# A minibinder for the small subunit of acetolactate synthase

The binder covers a helical surface rich in arginine and lysine, an adjoining loop, and part of the target's C-terminal tail. The target is the acetolactate synthase small subunit from an unclassified Bacteroidota, and the binder is a helical protein of 90 residues. All structures and binding effects here are computed and would need confirmation by experiment.

Target sequence: MKRKYTLLIYTENHIGLLNRVSIIFTRRKVNIESLTTSPSRHDGIHTFVIVVNTTRDMVEKIQKTIEKQIEVLKAFLYDEDMILSQEVALYKVSTAAIARNNKIEELVRNSNGRILDIEPEYIVIEKTGNQQETQEFLEKLAPYDVHEFIRSGRVVITKPMKRLHDHLKDMEKRDAHKKVFID

Starting binder: GIDSEVSLLKKKYEIEIGKLKKYKNDPEKYQEKYDIINKAYNKHQFKIVENYIDELELPDEVVLEIEDILHGDHSDEEFQEAVQIIKDYL

The two are predicted to dock like this:
């Protein structure tokens, strides 16, 4: 049974590591639905957030292969019910369409969006939400002739509270292996 | 060649294990350090194999076989099995 899984990977920022990680998915013919890379709160440590739609067995194999990489500190595997997730979406709408139907401010407000930029010929609206919420807002904007739409990758945080202290201890132990065999 | 890389890594591993003698009276610290060294050894073994996979441009089905053998915390026997597969292509 294919399901949506999220891999949260903590790693050193190393040239070529993203390519190495992506090949692991390609060889197993697993499509990456979303990929985000960002610095973490810890200096020198980055996160990859990768979303896939595959079987549990397959994503566990991928997770373990990712953890074989020297630069990878830890790869966490999450089901959808273990995480809260958000994306950011931007919508460009022409001012001409707004002039014909001046309900855009109410629509943005009711959808918890905000106007990010106002120019003579267009406005840019920002909305944060899950993919369903950003997609629904795109559909509500159809009468305003959306000229441009883009969504970010997923940002995730866990629902079950493993205390941060315990998590950091696990990462410190896993990071220690990177100092072995350096000489 | 791959045999010399494997041998060099094993010598480095034995040196690092030897350093644990100073913890012989602290079993928890001994085990903690031992697990760290073994994890590093396991990852460096995989890196040797991965470099040859890339250099030899092995077919995907062969690479997946090697990765399945080395899935998780692999043994030295499993590592030697993977090394032998690579040697068949040298």
């Amino acid at each position: 049974m294919k399901r949506k899984y999220t891999l949260l990977i903590y790693t050193e920022n190393h040239i070529g590591l993203l390519n190495r990680v992506s090949i692991i998915f390609t060889r197993r013919k697993v499509n990456i639905e979303s990929l985000t890379t960002s610095p973490s709160r810890h200096d020198g440590i980055h996160t990859f957030v990768i979303v896939v739609n595959t079987t549990r067995d397959m994503v566990e194999k991928i997770q373990k292969t990712i953890e074989k990489q020297i630069e990878v500190l830890k790869a966490f595997l999450y089901d959808e019910d273990m995480i809260l997730s958000q994306e950011v979406a931007l919508y460009k709408v022409s001012t001409a369409a707004i002039a014909r139907n001046n309900k855009i401010e109410e629509l943005v407000r009711n959808s918890n969006g905000r106007i990010l930029d106002i120019e003579p010929e267009y406005i840019v609206i920002e909305k944060t939400g899950n993919q369903q919420e950003t997609q629904e807002f795109l559909e509500k904007l159809a009468p305003y002739d959306v000229h441009e739409f883009i969504r970010s990758g997923r940002v995730v945080i866990t629902k079950p509270m493993k205390r941060l202290h315990d998590h950091l201890k696990d990462m410190e132990k896993r990071d220690a292996h990177k100092k072995v065999f350096i000489d | 060649g791959i045999d010399s890389e494997v041998s060099l890594l094993k010598k480095k591993y034995e040196i690092e294990i030897g350093k644990l003698k100073k913890y012989k009276n602290d079993p928890e610290k001994y085990q903690e350090k031992y697990d760290i060294i073994n994890k590093a050894y396991n990852k460096h073994q995989f890196k040797i194999v991965e470099n040859y996979i890339d250099e030899l441009e092995l077919p995907d089905e062969v690479v997946l076989e090697i990765e399945d053998i080395l899935h998780g915390d692999h043994s030295d026997e499993e590592f030697q099995e993977a090394v032998q597969i690579i040697k068949d292509y040298l």

Each design makes a replacement in the working design, meaning the best binder so far, and is compared with it. Replacements always refer to binder residues.

## Helix 3 and the following loop

The first design carries E67D in helix 3, where the original glutamate forms salt bridges with target R27 and R28. Its affinity is estimated to be lower than that of the starting binder, which remains the working design. The aspartate keeps the bridge to target R28 but loses R27, while binder D68 picks up a bridge to R28. The charge is unchanged, so the shorter reach of aspartate is the likely cost.

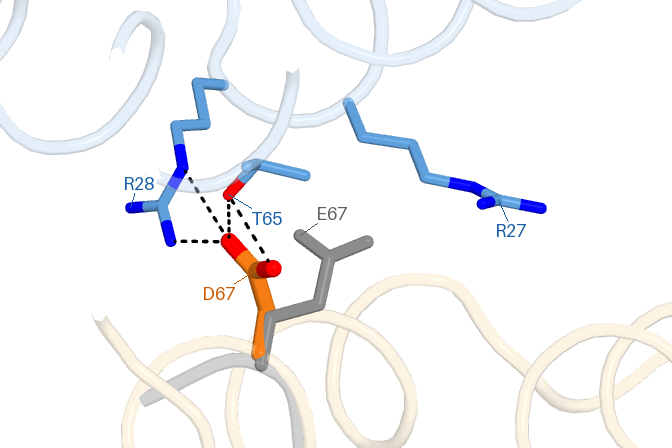
E67D, with the old side chain in gray, the new one in orange, and target R27, R28 and T65 in blue. Each close-up shows one of several predicted models, with close polar atoms joined by dashes; the text goes by what most predictions agree on, which may be fewer bonds.

L64V replaces a helix 3 leucine that rests against target R28. The replacement is predicted to enhance affinity and enters the working design. Valine lies against target R27 as well as R28. Nearby, binder D60 gains packing against target R27, and binder D68 forms salt bridges with target R28 and K61. The more compact side chain may let the helix settle better against this basic patch.

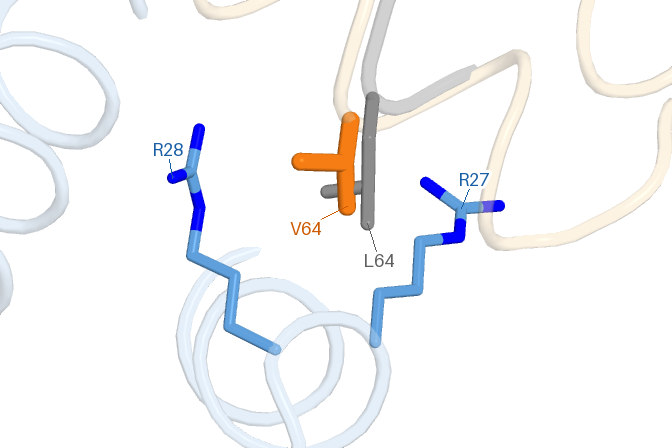
L64V beside target R27 and R28.

H71I changes the loop after helix 3, where the histidine of the working design only grazes target K64. The modelled grip on the target tightens, and the working design becomes L64V/H71I. Isoleucine packs against target K61 and K64. Lysine has a long hydrocarbon stem beneath its charged tip, which probably makes a good resting place for a nonpolar side chain.

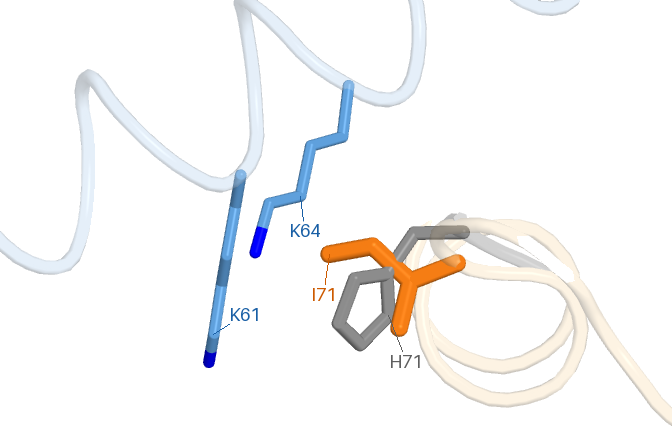
H71I with target K61 and K64, the old binder laid onto the new pose.

## Helices 1 and 2 at the target's loop and tail

K43M replaces a helix 2 lysine that hydrogen-bonds to the backbone of target E67, Q69 and V72. It also packs against target K68, I70 and H177 and hydrogen-bonds to that histidine. In this variant, the computed bond with the target is weaker than in the working design, so lysine stays. Methionine touches target I70 and R174 but makes none of the hydrogen bonds. It is similar in length to lysine, which suggests that the ammonium group, a natural partner for backbone carbonyls, is what matters here.

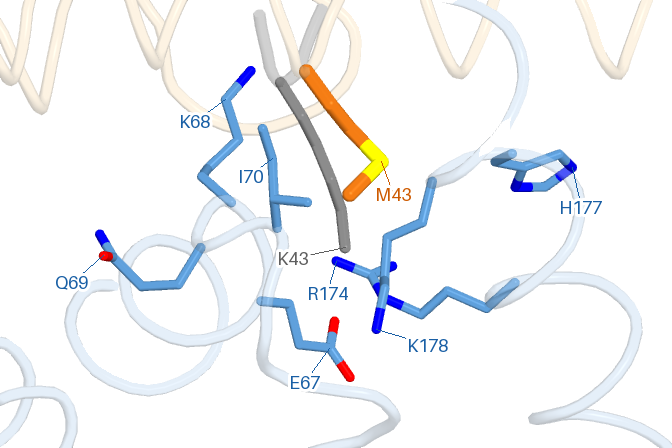
K43M among target E67, K68, Q69, I70, R174, H177 and K178.

K12R alters a helix 1 lysine that leans on target F181 and forms a salt bridge with target D183. Affinity is estimated to be close to that of the working design, and the replacement is not kept. Arginine gives up those contacts and merely brushes target I182, so the lysine's interactions with the end of the tail appear to contribute little.

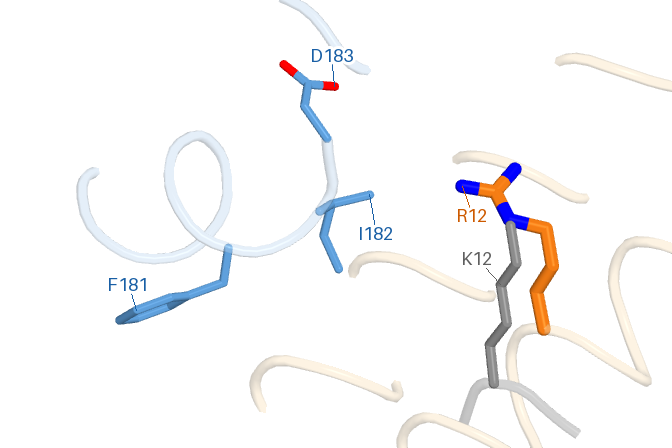
K12R near target F181, I182 and D183.

## Helix 3 at the arginine pair

V64A trims the valine that sits against target R27 and R28. The prediction is a large loss of affinity, and valine is retained. Alanine hardly reaches target R28, and a salt bridge gained between binder E67 and target R27 does not compensate. Taken with the leucine result, this points to a preferred size: alanine seems too small to fill the space, while valine fits it better than leucine does.

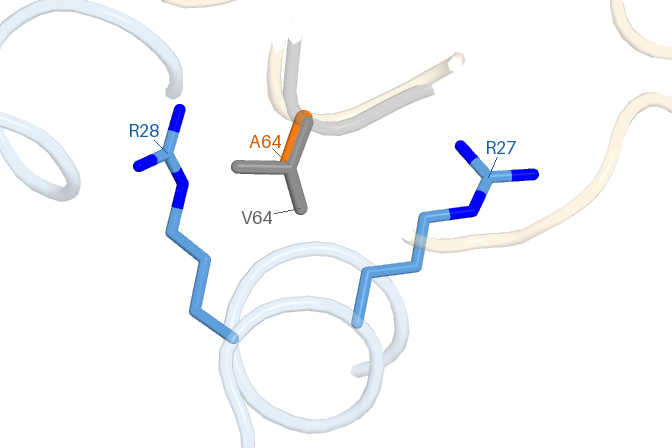
V64A beside target R27 and R28.

V63E puts an acid in place of the neighboring valine, which packs against target R27. The predicted grip loosens, and the working design is unchanged. Glutamate still lies against target R27 and adds a salt bridge to it, as does binder E67. Binder D60, however, loses its packing and bridge with that arginine and pairs with target K29 instead. The acids may be competing for the same partner, so that the new bridge displaces a useful existing contact.

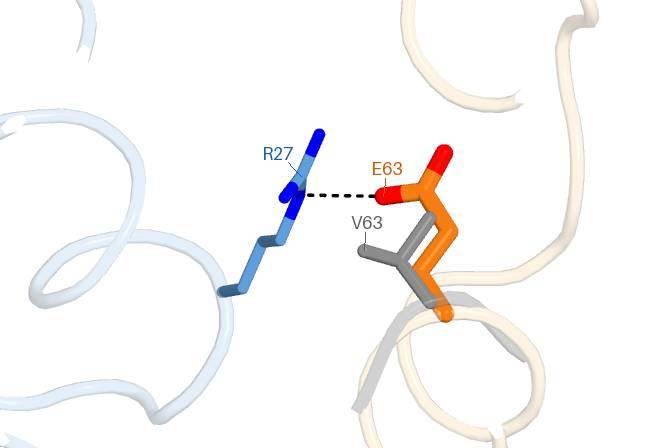
V63E beside target R27.

## The tail contacts, basic patch and outer surface

K39L replaces a helix 2 lysine that touches target H177 and sits near the like charge of target R174. Binding is computed to be about as strong as in the working design, which keeps its lysine. Leucine removes the charge repulsion and packs against target R174 and H177, but binder K43 loses its hydrogen bond to H177. The gain and the loss may cancel.

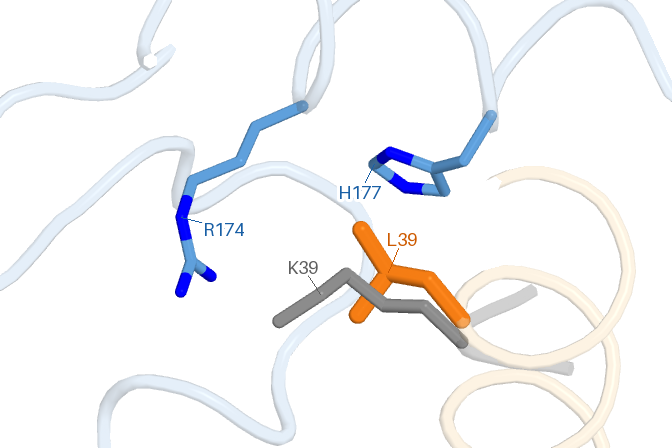
K39L with target R174 and H177.

S7A changes a helix 1 serine that has no lasting contact with the target. Estimated affinity stays close to that of the working design, and the replacement is set aside. Alanine makes no lasting contact either, as expected for a position outside the interface.

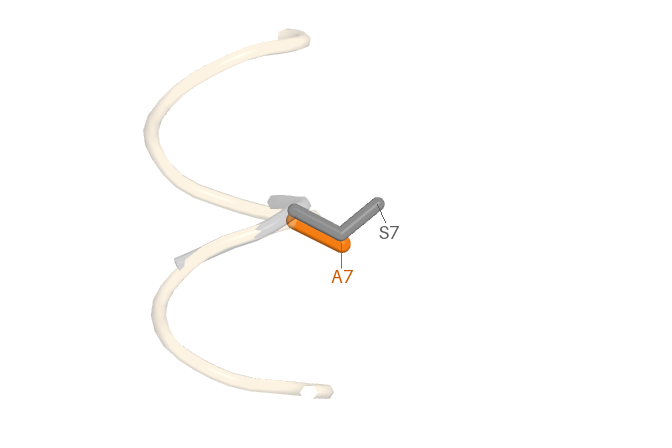
S7A, with no target residue close enough to be drawn.

E67K reverses the charge of the helix 3 glutamate, which in the working design bridges to target R28 and rests on target T65. The replacement is predicted to reduce affinity sharply and is not adopted. The variant cannot be placed reliably on the target, so its contacts are unknown. A plausible cause is that lysine removes a salt bridge and brings positive charge up to the target's arginines. With the aspartate result, this suggests that both charge and reach matter here.

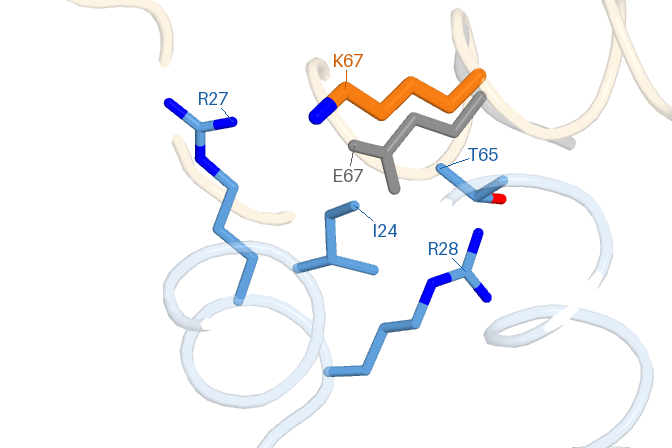
E67K laid onto the earlier design's pose, with target I24, R27, R28 and T65.

E57Q neutralizes a glutamate in the loop between helices 2 and 3, where it does not consistently touch the target. The modelled grip neither tightens nor loosens appreciably, so glutamate remains. Glutamine also finds no regular partner, and the charge at this position is probably too remote to matter much.

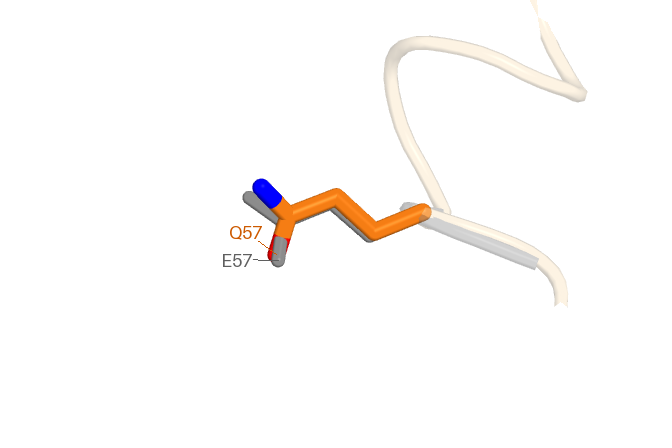
E57Q, with no target residue near enough to show.

E50Q alters a helix 2 glutamate that packs against target R20, forms a salt bridge with it, and hydrogen-bonds to target Q69. The predicted bond with the target is about as strong as in the working design, and the replacement is not carried forward. Glutamine keeps the packing and hydrogen-bonds to target R20 and Q69. A neutral polar group of the same reach can apparently stand in for the charge.

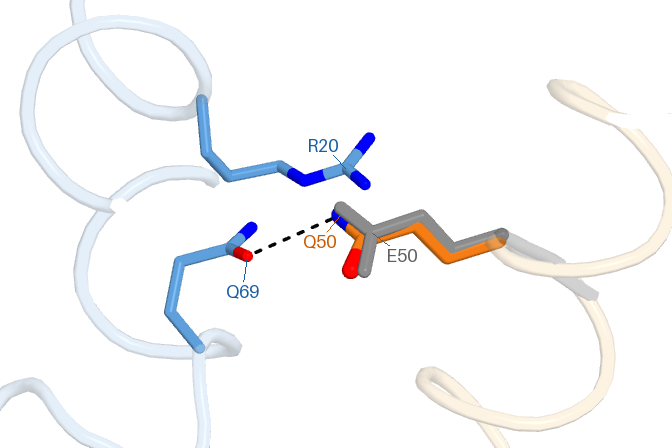
E50Q with target R20 and Q69.

L9M replaces a helix 1 leucine that lies against target F181. Affinity is estimated to be near that of the working design, so leucine stays. Methionine meets the same ring. Elsewhere, binder E16 loses contact with target F181, binder A40 loses target V180, and binder K39 is no longer close to the charge of target R174. The tail seems to accommodate either hydrophobic side chain with little net effect.

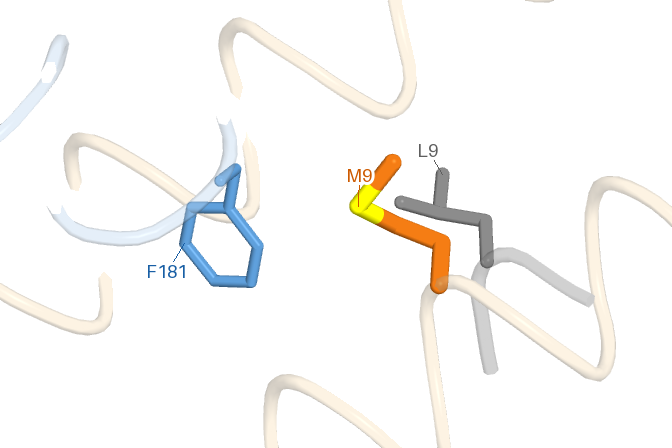
L9M beside target F181.

## Helix 3 and its loop along the basic surface

V64R places a long, charged side chain where valine packs against target R27 and R28. The computed effect is affinity-reducing, and the working design keeps valine. The new arginine still lies against those residues and hydrogen-bonds to the backbone of target R27, but binder D60 loses its salt bridge to R27. That loss, along with extra bulk and positive charge in a basic patch, probably outweighs the hydrogen bond.

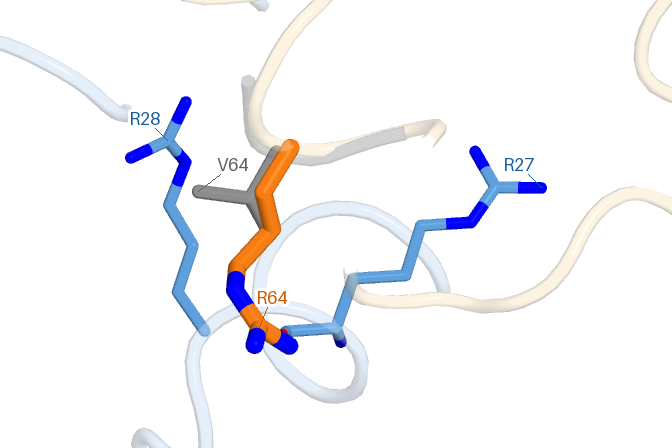
V64R beside target R27 and R28.

G72Q adds a side chain to a loop glycine whose backbone hydrogen-bonds to target K68. The predicted grip loosens, so glycine is kept. Glutamine preserves the backbone bond and adds packing against target K64, so the contacts do not explain the result. One possibility is that the loop prefers a backbone shape that glycine adopts more easily.

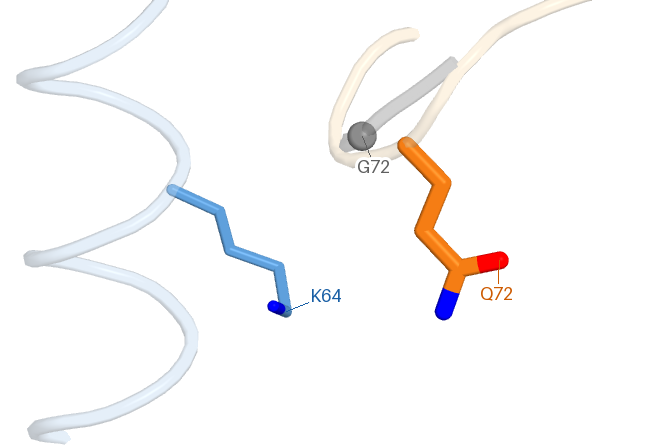
G72Q beside target K64.

## The whole interface

The best design overall is L64V/H71I. It is predicted to bind far better than the starting binder, and its interface is modelled with confidence.

Final binder: GIDSEVSLLKKKYEIEIGKLKKYKNDPEKYQEKYDIINKAYNKHQFKIVENYIDELELPDEVVVEIEDILIGDHSDEEFQEAVQIIKDYL

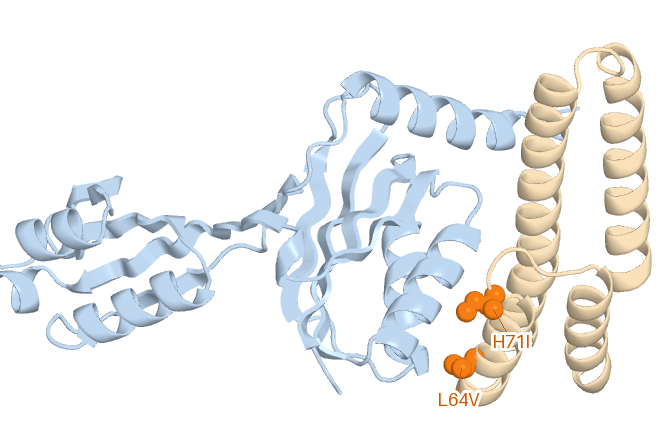
The whole final complex, with the target in pale blue, the binder in pale orange, and the L64V/H71I side chains as orange spheres.

Along the target's basic surface, the predictions favor compact nonpolar side chains flanked by well-placed acids. Binder V63 and V64 lie against target R27, with V64 also covering R28, and binder I71 covers target K61 and K64. At binder position 64, valine is preferred over leucine, arginine and especially alanine. Binder position 67 favors glutamate facing target R28, while binder D60 and D68 supply further modelled salt bridges whose importance is not tested directly.

At the target's loop, the predictions favor lysine at binder position 43 for its hydrogen bonds to the backbone. Binder position 50 accepts glutamate or glutamine, and glycine is preferred to glutamine at binder position 72. The tail contacts look more forgiving, since the replacements tried at binder positions 9, 12 and 39 change little.

The predictions argue against positive charge at binder positions 64 and 67, shortening V64 or E67, adding another acid at position 63, and removing the charged tip of K43.